Student: The target is a bacterial CheW-like domain-containing protein: MTTPARAQIVTFRLGDDLFAADIYSVERVLRYSAPTPLPNVPAWIEGVIDYHGRVVPVINLRRRFEMPAAPSRDDARILVFNVAGEWIAATVDGVLDVTGLDDAGLVEPPAFFRGIAGEYLRGLVRRADRLVLVLDAARLLSTADRLVLDQSTAEPAAELLAAREEGAGRV
The starting design is a 69-residue minibinder: RRRLWIQLPREDYDSLDDLDGTIPVEVIDAQGTVTSTRIPAAEIRRLLEDPEDVPMPHGDKVTIGVDVQ

Backbone model:
Amino acid sequence: MTTPARAQIVTFRLGDDLFAADIYSVERVLRYSAPTPLPNVPAWIEGVIDYHGRVVPVINLRRRFEMPAAPSRDDARILVFNVAGEWIAATVDGVLDVTGLDDAGLVEPPAFFRGIAGEYLRGLVRRADRLVLVLDAARLLSTADRLVLDQSTAEPAAELLAAREEGAGRV
Amino acid sequence: RRRLWIQLPREDYDSLDDLDGTIPVEVIDAQGTVTSTRIPAAEIRRLLEDPEDVPMPHGDKVTIGVDVQ
């Protein structure tokens, strides 16, 4: 019997709060670049990005969790999650570390913790006298949210790709 | 295509374009198993051709994602 593997998590911050996600739910870690805004979506959808021809919606997690706007984007990253083949991204204030997680230390979240509904959380874990809110990337969007995003991203995706092709095709 | 995450010394990552030989890395697989090995610097350079894909810090190491067959 080999030693059991430990889940590995990416720790990131929103303001003074620490969050994490399973590293294998993360498809990409990108430098922040302002997403293209979408019409007719909730304000916590920052917009879309084009990653090598793939249009990916970007969630503003501060707005999703009703936090004030960040004072600076200097350390900001876009985390691209892969949820059952669907790419969904989130803007975070900074990425801090990648470490192992002992599942025995993961505590079930209350229904509400620091203004964040527990439905978004896989659990809580204590690290160096701080609590880390472990997100479940699959729970960041409801089924209704996904349907709205599918409709709202189809036209902008076509326009984004068409603009890219026009620029590339003119020599 | 499978995403793999590897950790390597920050100093080696910063000098990657100038290094010959192999670099000590830790490979993190999808089951959370961490394997220590050495990978040629040239192979890591080949796998890191996307400038938008940035490293994540970990003390004196960095964590980078690579796509494998």
């Amino acid at each position: 019997m080999t030693t059991p593997a430990r889940a590995q998590i990416v720790t990131f911050r929103l303001g003074d709060d620490l969050f994490a996600a399973d590293i294998y739910s993360v498809e990409r870690v990108l430098r922040y670049s302002a997403p293209t805004p979408l019409p007719n979506v909730p304000a916590w959808i920052e917009g879309v990005i084009d990653y090598h021809g793939r249009v990916v919606p970007v969630i503003n997690l501060r707005r999703r969790f009703e936090m004030p706007a960040a004072p600076s984007r200097d350390d900001a990253r876009i985390l691209v999650f892969n949820v059952a083949g669907e790419w969904i991204a989130a803007t975070v204030d900074g990425v801090l570390d990648v470490t192992g997680l002992d599942d025995a230390g993961l505590v079930e979240p209350p229904a509400f913790f620091r203004g964040i509904a527990g439905e978004y959380l896989r659990g809580l874990v204590r690290r160096a006298d701080r609590l880390v809110l472990v997100l479940d990337a699959a729970r960041l969007l409801s089924t209704a949210d996904r349907l709205v995003l599918d409709q709202s991203t189809a036209e902008p995706a076509a326009e984004l790709l068409a603009a890219r092709e026009e620029g590339a095709g003119r020599v | 295509r499978r995403r793999l995450w590897i950790q390597l010394p920050r100093e080696d990552y910063d000098s990657l374009d100038d290094l010959d030989g192999t670099i000590p890395v830790e490979v993190i697989d999808a089951q959370g198993t961490v394997t220590s090995t050495r990978i040629p610097a040239a192979e890591i350079r080949r796998l890191l051709e996307d400038p938008e894909d940035v490293p994540m810090p970990h003390g004196d190491k960095v964590t980078i994602g690579v796509d494998v067959q």
How does it sit on the target?

Tutor: The structures and outcomes here are all predictions, with no experiment behind them. Binder Trp5 rests against target Ile23, Tyr24 and Val26, and binder Met56 against target Val10, Val29, Val95 and Val98. Binder Gln7 hydrogen-bonds to the backbone of target Val98. In a binder loop, Asp53 forms a salt bridge with target Arg28, and Val54 pairs its backbone with that of target Val29.

Student: What does V54Q do in that loop?

Tutor: It is predicted to impair binding greatly. Glutamine keeps valine's contacts with target Val29, Leu30 and Arg31 and adds a hydrogen bond to Arg31. However, binder Pro57 loses its packing against target Val95 and Leu96, which may outweigh the gain.

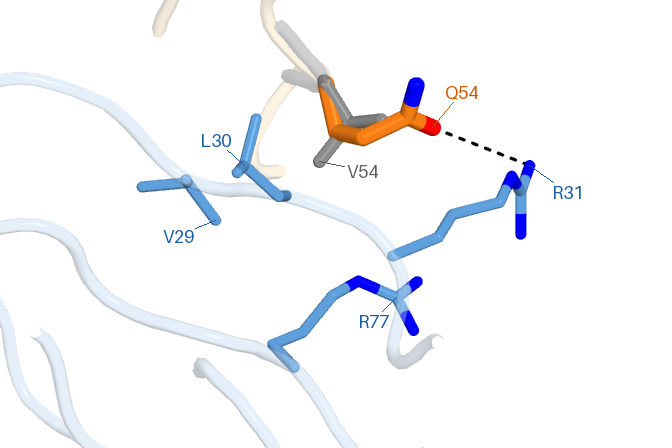
V54Q beside target Val29, Leu30, Arg31 and Arg77, with the old side chain gray, the new one orange and target residues blue. Dashes in these pictures mark polar contacts in a single prediction; the description keeps to bonds found in a majority of the models.

Student: What about T33V, E52Y and T63Y together?

Tutor: This mutant is far less likely to bind, by the model. In the parent, binder Thr33 grazes target Ala5, binder Glu52 lies against target Tyr51, and binder Thr63 against target Val98. The mutant has no reliable placement, so I can't single out a cause.

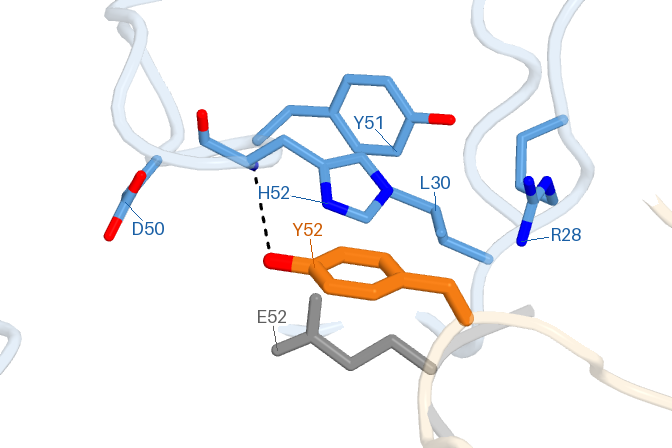
E52Y near target Arg28, Tyr51 and His52.

Student: And G65N, in the binder's fifth strand?

Tutor: The predicted effect is positive. Glycine has no stable contact, whereas asparagine hydrogen-bonds to target Arg28 and the backbone of target Val29, and packs against that valine. Its short amide seems suited to this target strand. The pose also shifts: binder Arg3 gains a salt bridge with target Glu27, and binder Trp5 trades its hydrogen bonds for packing against target Val10. This mutant becomes the parent.

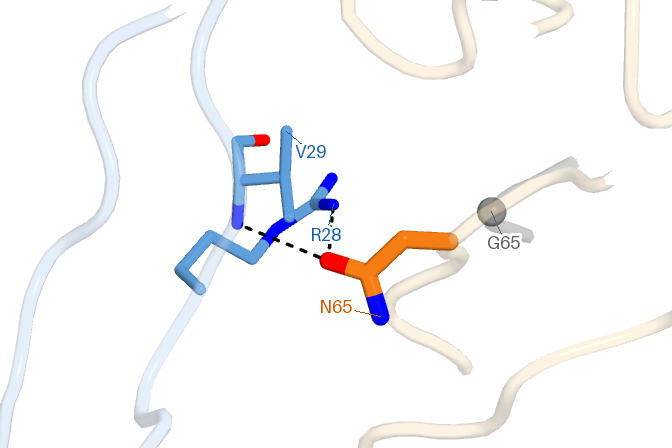
G65N beside target Arg28 and Val29, with the earlier binder superimposed on the mutant's pose.

Student: How do G32S, P51E and T63F fare?

Tutor: They make a much poorer predicted binder. The parent's Gly32 brushes target Gln8 and Ile23, its Pro51 backbone bonds to target Arg31, and its Thr63 now lies against target Asp97. The mutant cannot be placed with confidence. Both mutants with an aromatic at binder position 63 behave this way, perhaps from crowding, but neither isolates that change.

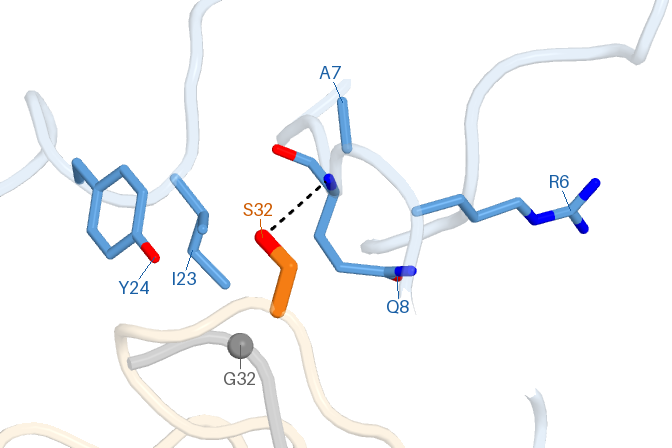
G32S near target Gln8, Ile23 and Tyr24.

Student: Suppose V54Q comes with D53N and D67E.

Tutor: That mutant is predicted to bind more tightly. Binder Asn53 replaces the salt bridge to target Arg28 with a hydrogen bond. Binder Gln54 keeps the packing against target Arg31 and adds packing and a hydrogen bond with target Arg77. Binder Asp67 only grazes target Arg28, while the longer glutamate bonds to target His52. Since V54Q alone is unfavorable in the starting design, its value may depend on the pose or its neighbors. All three changes carry forward.

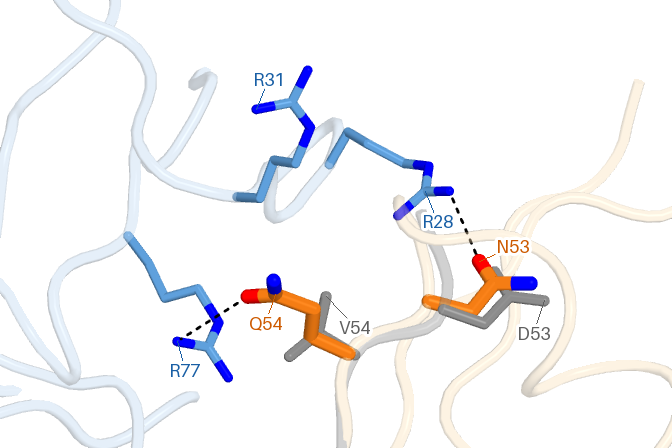
V54Q and D53N with target Arg28, Arg31 and Arg77.

Student: What happens with P57F?

Tutor: Predicted binding is about the same. Proline has no lasting contact here, and phenylalanine only skims target Leu96. Contacts appear elsewhere, including a salt bridge from binder Glu67 to target Arg28, but bring no clear benefit, so the parent stays.

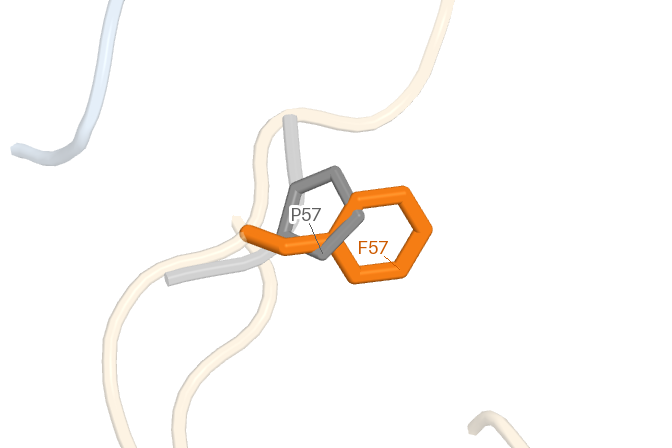
P57F, with no target residue near enough to draw.

Student: And W5L with Q31W and T35H?

Tutor: The predicted effect is strongly negative. The parent's Trp5 covers a hydrophobic patch of target Val10, Ile23, Val26, Val29 and Val98. Its Gln31 backbone bonds to target Tyr24, and its Thr35 brushes target Met1. The mutant has no dependable pose. Leucine may be too small for the patch, though the other changes could also contribute.

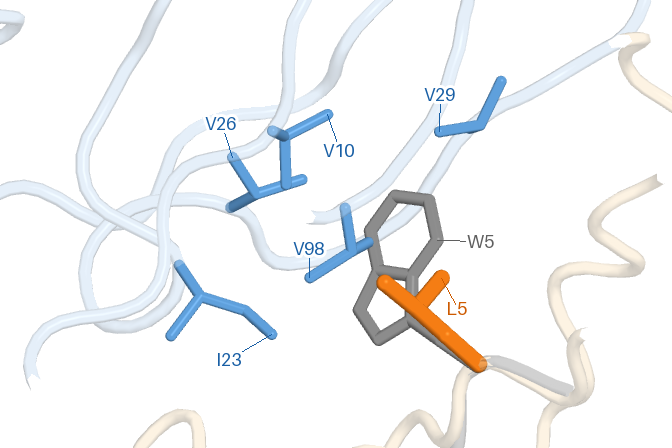
W5L among target Val10, Ile23, Val26, Val29 and Val98, with the mutant superimposed on the parent's pose.

Student: What do Q31I, N53Q and E67H give?

Tutor: A far poorer predicted binder. The parent's hydrogen bonds from these positions, to target Tyr24, Arg28 and His52 respectively, all disappear. Binder Ile31 and Gln53 make only glancing contacts, while binder His67 settles against target Glu27 and Arg28. Some packing is lost elsewhere too, and new polar contacts from binder Arg3 and Asp50 apparently don't compensate.

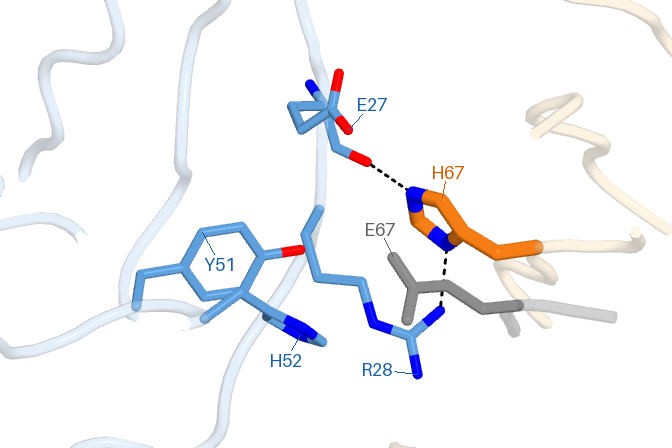
E67H with target Glu27, Arg28, Tyr51 and His52.

Student: How about Q7L alone?

Tutor: It is predicted to bind much more weakly. Leucine, on the binder's first strand, still packs against target Val98 but cannot make glutamine's hydrogen bond to that residue's backbone. This suggests that the bond matters, and that a hydrophobic neighbor need not call for a hydrophobic partner.

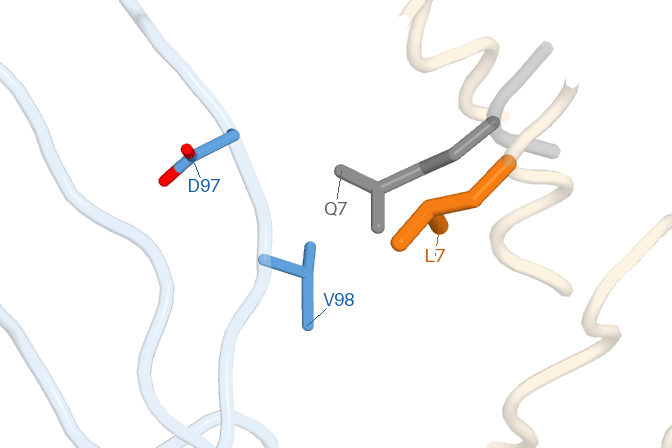
Q7L beside target Asp97 and Val98.

Student: What comes of W5Y, V34T and H58D?

Tutor: Together they are predicted to impair binding severely. Of the patch that tryptophan covers, binder Tyr5 reaches only target Ile23 and Val98. Binder Asp58 keeps histidine's contact with target Leu96 but puts a negative charge near target Asp97. Either could outweigh the hydrogen bonds that binder Thr34 makes with target Thr3 and Gln8 in place of valine's packing.

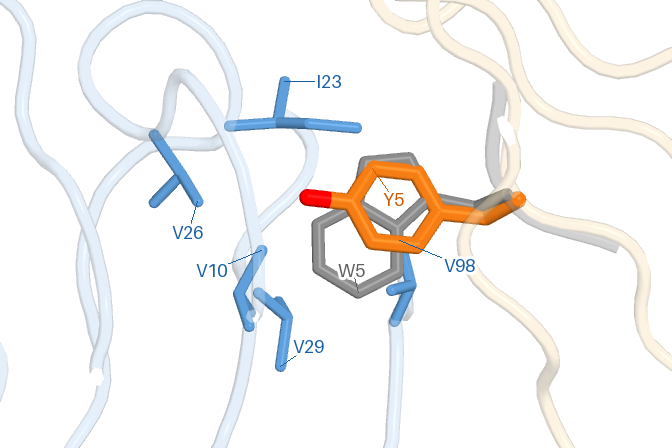
W5Y among target Val10, Ile23, Val26, Val29 and Val98.

Student: And S15A, in the binder's helix?

Tutor: The predicted effect is roughly neutral. Neither serine nor alanine holds a contact with the target, which probably explains it. The parent is kept.

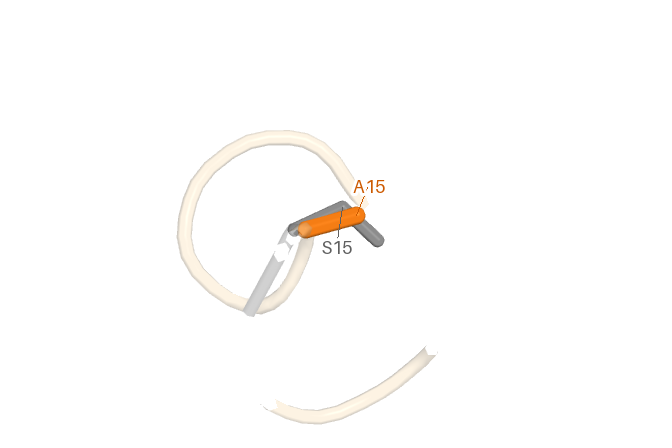
S15A, with no target residue within drawing range.

Student: What if W5Y is combined with Q54V and E67V?

Tutor: This mutant is less likely to bind, by the model. Binder Tyr5 misses target Val26 and Val29, again covering less than tryptophan. Binder Val54 still packs against target Arg31 and Arg77, and binder Val67 meets target Arg28, but the hydrogen bonds to target Arg77 and His52 are gone. Any of these losses could contribute.

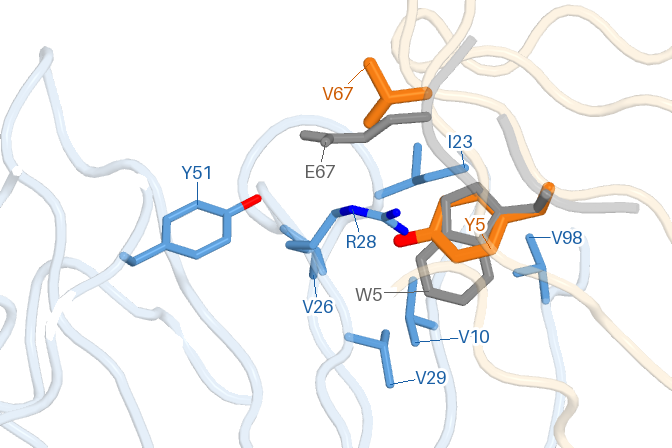
W5Y and E67V with target residues including Val10, Ile23, Arg28 and Val98.

Student: What about V25A, E52D, P57F and H58N?

Tutor: They are predicted to improve binding. Binder Glu52 only brushes the target, whereas Asp52 forms a salt bridge with target Arg31. Binder Asn58 keeps the contact with target Leu96 and adds packing and a hydrogen bond with target Asp97. Binder Lys61 also gains a bond to the backbone of target Val98. Binder position 25 has no stable contact either way, and Phe57, neutral alone, again just skims target Leu96. The new polar contacts are a plausible explanation, though none is isolated. This mutant becomes the parent.

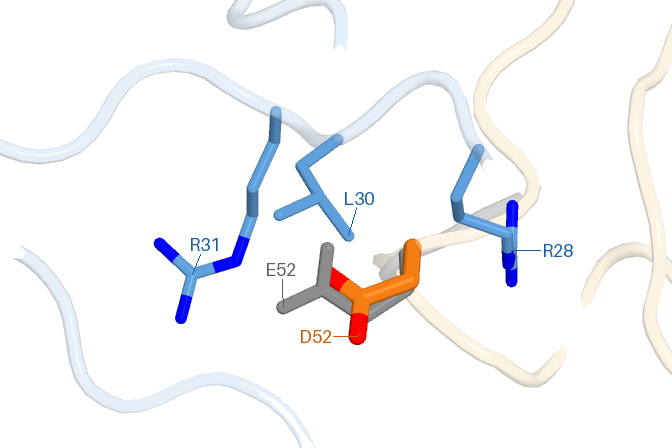
E52D beside target Arg28, Leu30 and Arg31.

Student: How does N65Y compare with that parent?

Tutor: It is a much poorer predicted binder. Tyrosine lies against target Arg28 and Val29 and bonds to the backbone of target Glu27, but gives up asparagine's hydrogen bonds to Arg28 and Val29. Binder Lys61 also loses its bond to target Val98. Since asparagine outperforms both glycine and tyrosine, its particular bonding pattern probably matters more than bulk.

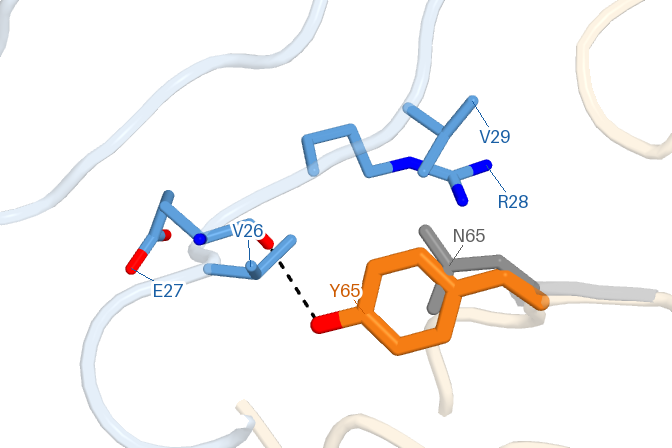
N65Y along target Val26, Glu27, Arg28 and Val29.

Student: And D52E, Q54V, K61R and N65G?

Tutor: That mutant is predicted to bind far more weakly. Binder Glu52 abandons the salt bridge with target Arg31 for contacts with target Arg28 and His52. Binder Val54 packs more widely but cannot hydrogen-bond to target Arg77, and binder Gly65 loses asparagine's bonds. Binder Arg61 preserves lysine's polar contacts with target Asp97 and Val98, so it seems the least likely cause.

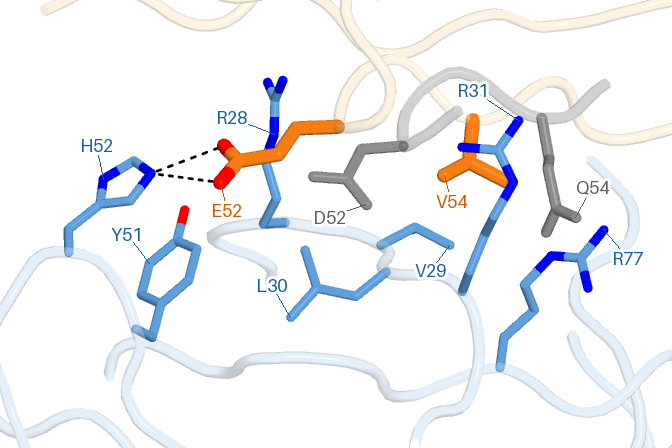
D52E and Q54V with target residues including Arg28, Arg31, His52 and Arg77.

Student: What do V34F, D52M, M56E and K61G do?

Tutor: Their predicted effect is large and negative. In the parent, binder Val34 pairs backbones with target Thr3 and touches target Gln8, and binder Met56 rests against target Val95. Binder Asp52 and Lys61 form salt bridges with target Arg31 and Asp97 respectively. No trustworthy pose emerges for the mutant, so I can only infer that removing both bridges and putting a charge at a hydrophobic contact is costly.

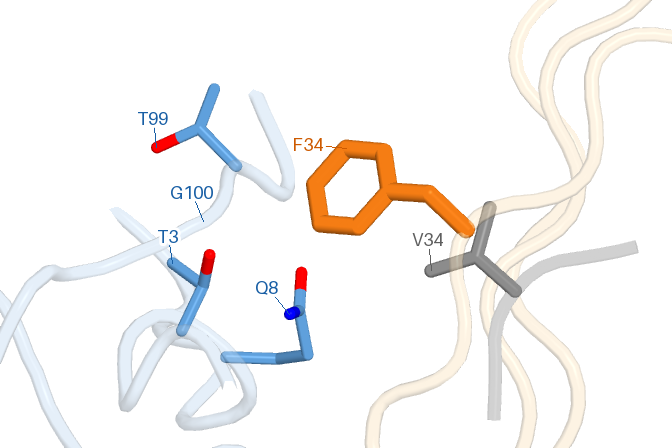
V34F near target Thr3, Gln8, Thr99 and Gly100.

Student: Which design comes out best overall?

Tutor: The current parent, carrying V25A, E52D, D53N, V54Q, P57F, H58N, G65N and D67E. It is a far better predicted binder than the start, and its interface is modelled with confidence. Its sequence is: RRRLWIQLPREDYDSLDDLDGTIPAEVIDAQGTVTSTRIPAAEIRRLLEDPDNQPMFNGDKVTINVEVQ

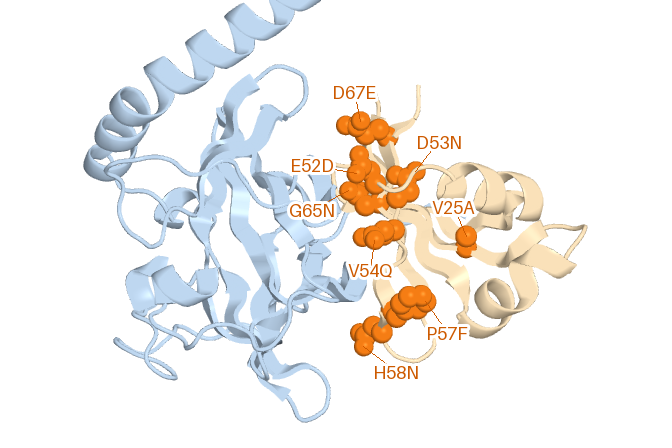
The final complex, with the target pale blue, the binder pale orange and side chains that differ from the start as orange spheres.

Student: So what does this target want from a binder?

Tutor: The predictions favor a broad hydrophobic anchor supported by well-placed polar groups. Binder Trp5 covers the target patch of Val10, Ile23, Val26, Val29 and Val98, while binder Met56 meets target Val95. The clearest evidence, from single changes, supports two amides that bond to the target's backbone: binder Gln7 at target Val98, and binder Asn65 at target Val29, with further bonds to target Arg28.

Less certainly, because they arrive in groups, the predictions favor binder Asp52, Asn53 and Gln54 facing target Arg31, Arg28 and Arg77 respectively, binder Glu67 reaching target His52, and binder Asn58 joining Lys61 at target Asp97.

They disfavor leucine at binder position 7 and glycine or tyrosine at 65. With the same caution about grouped changes, they also argue against smaller side chains at binder position 5, aromatics at 63, negative charges at 56 or 58, and removing the salt bridges at 52 and 61.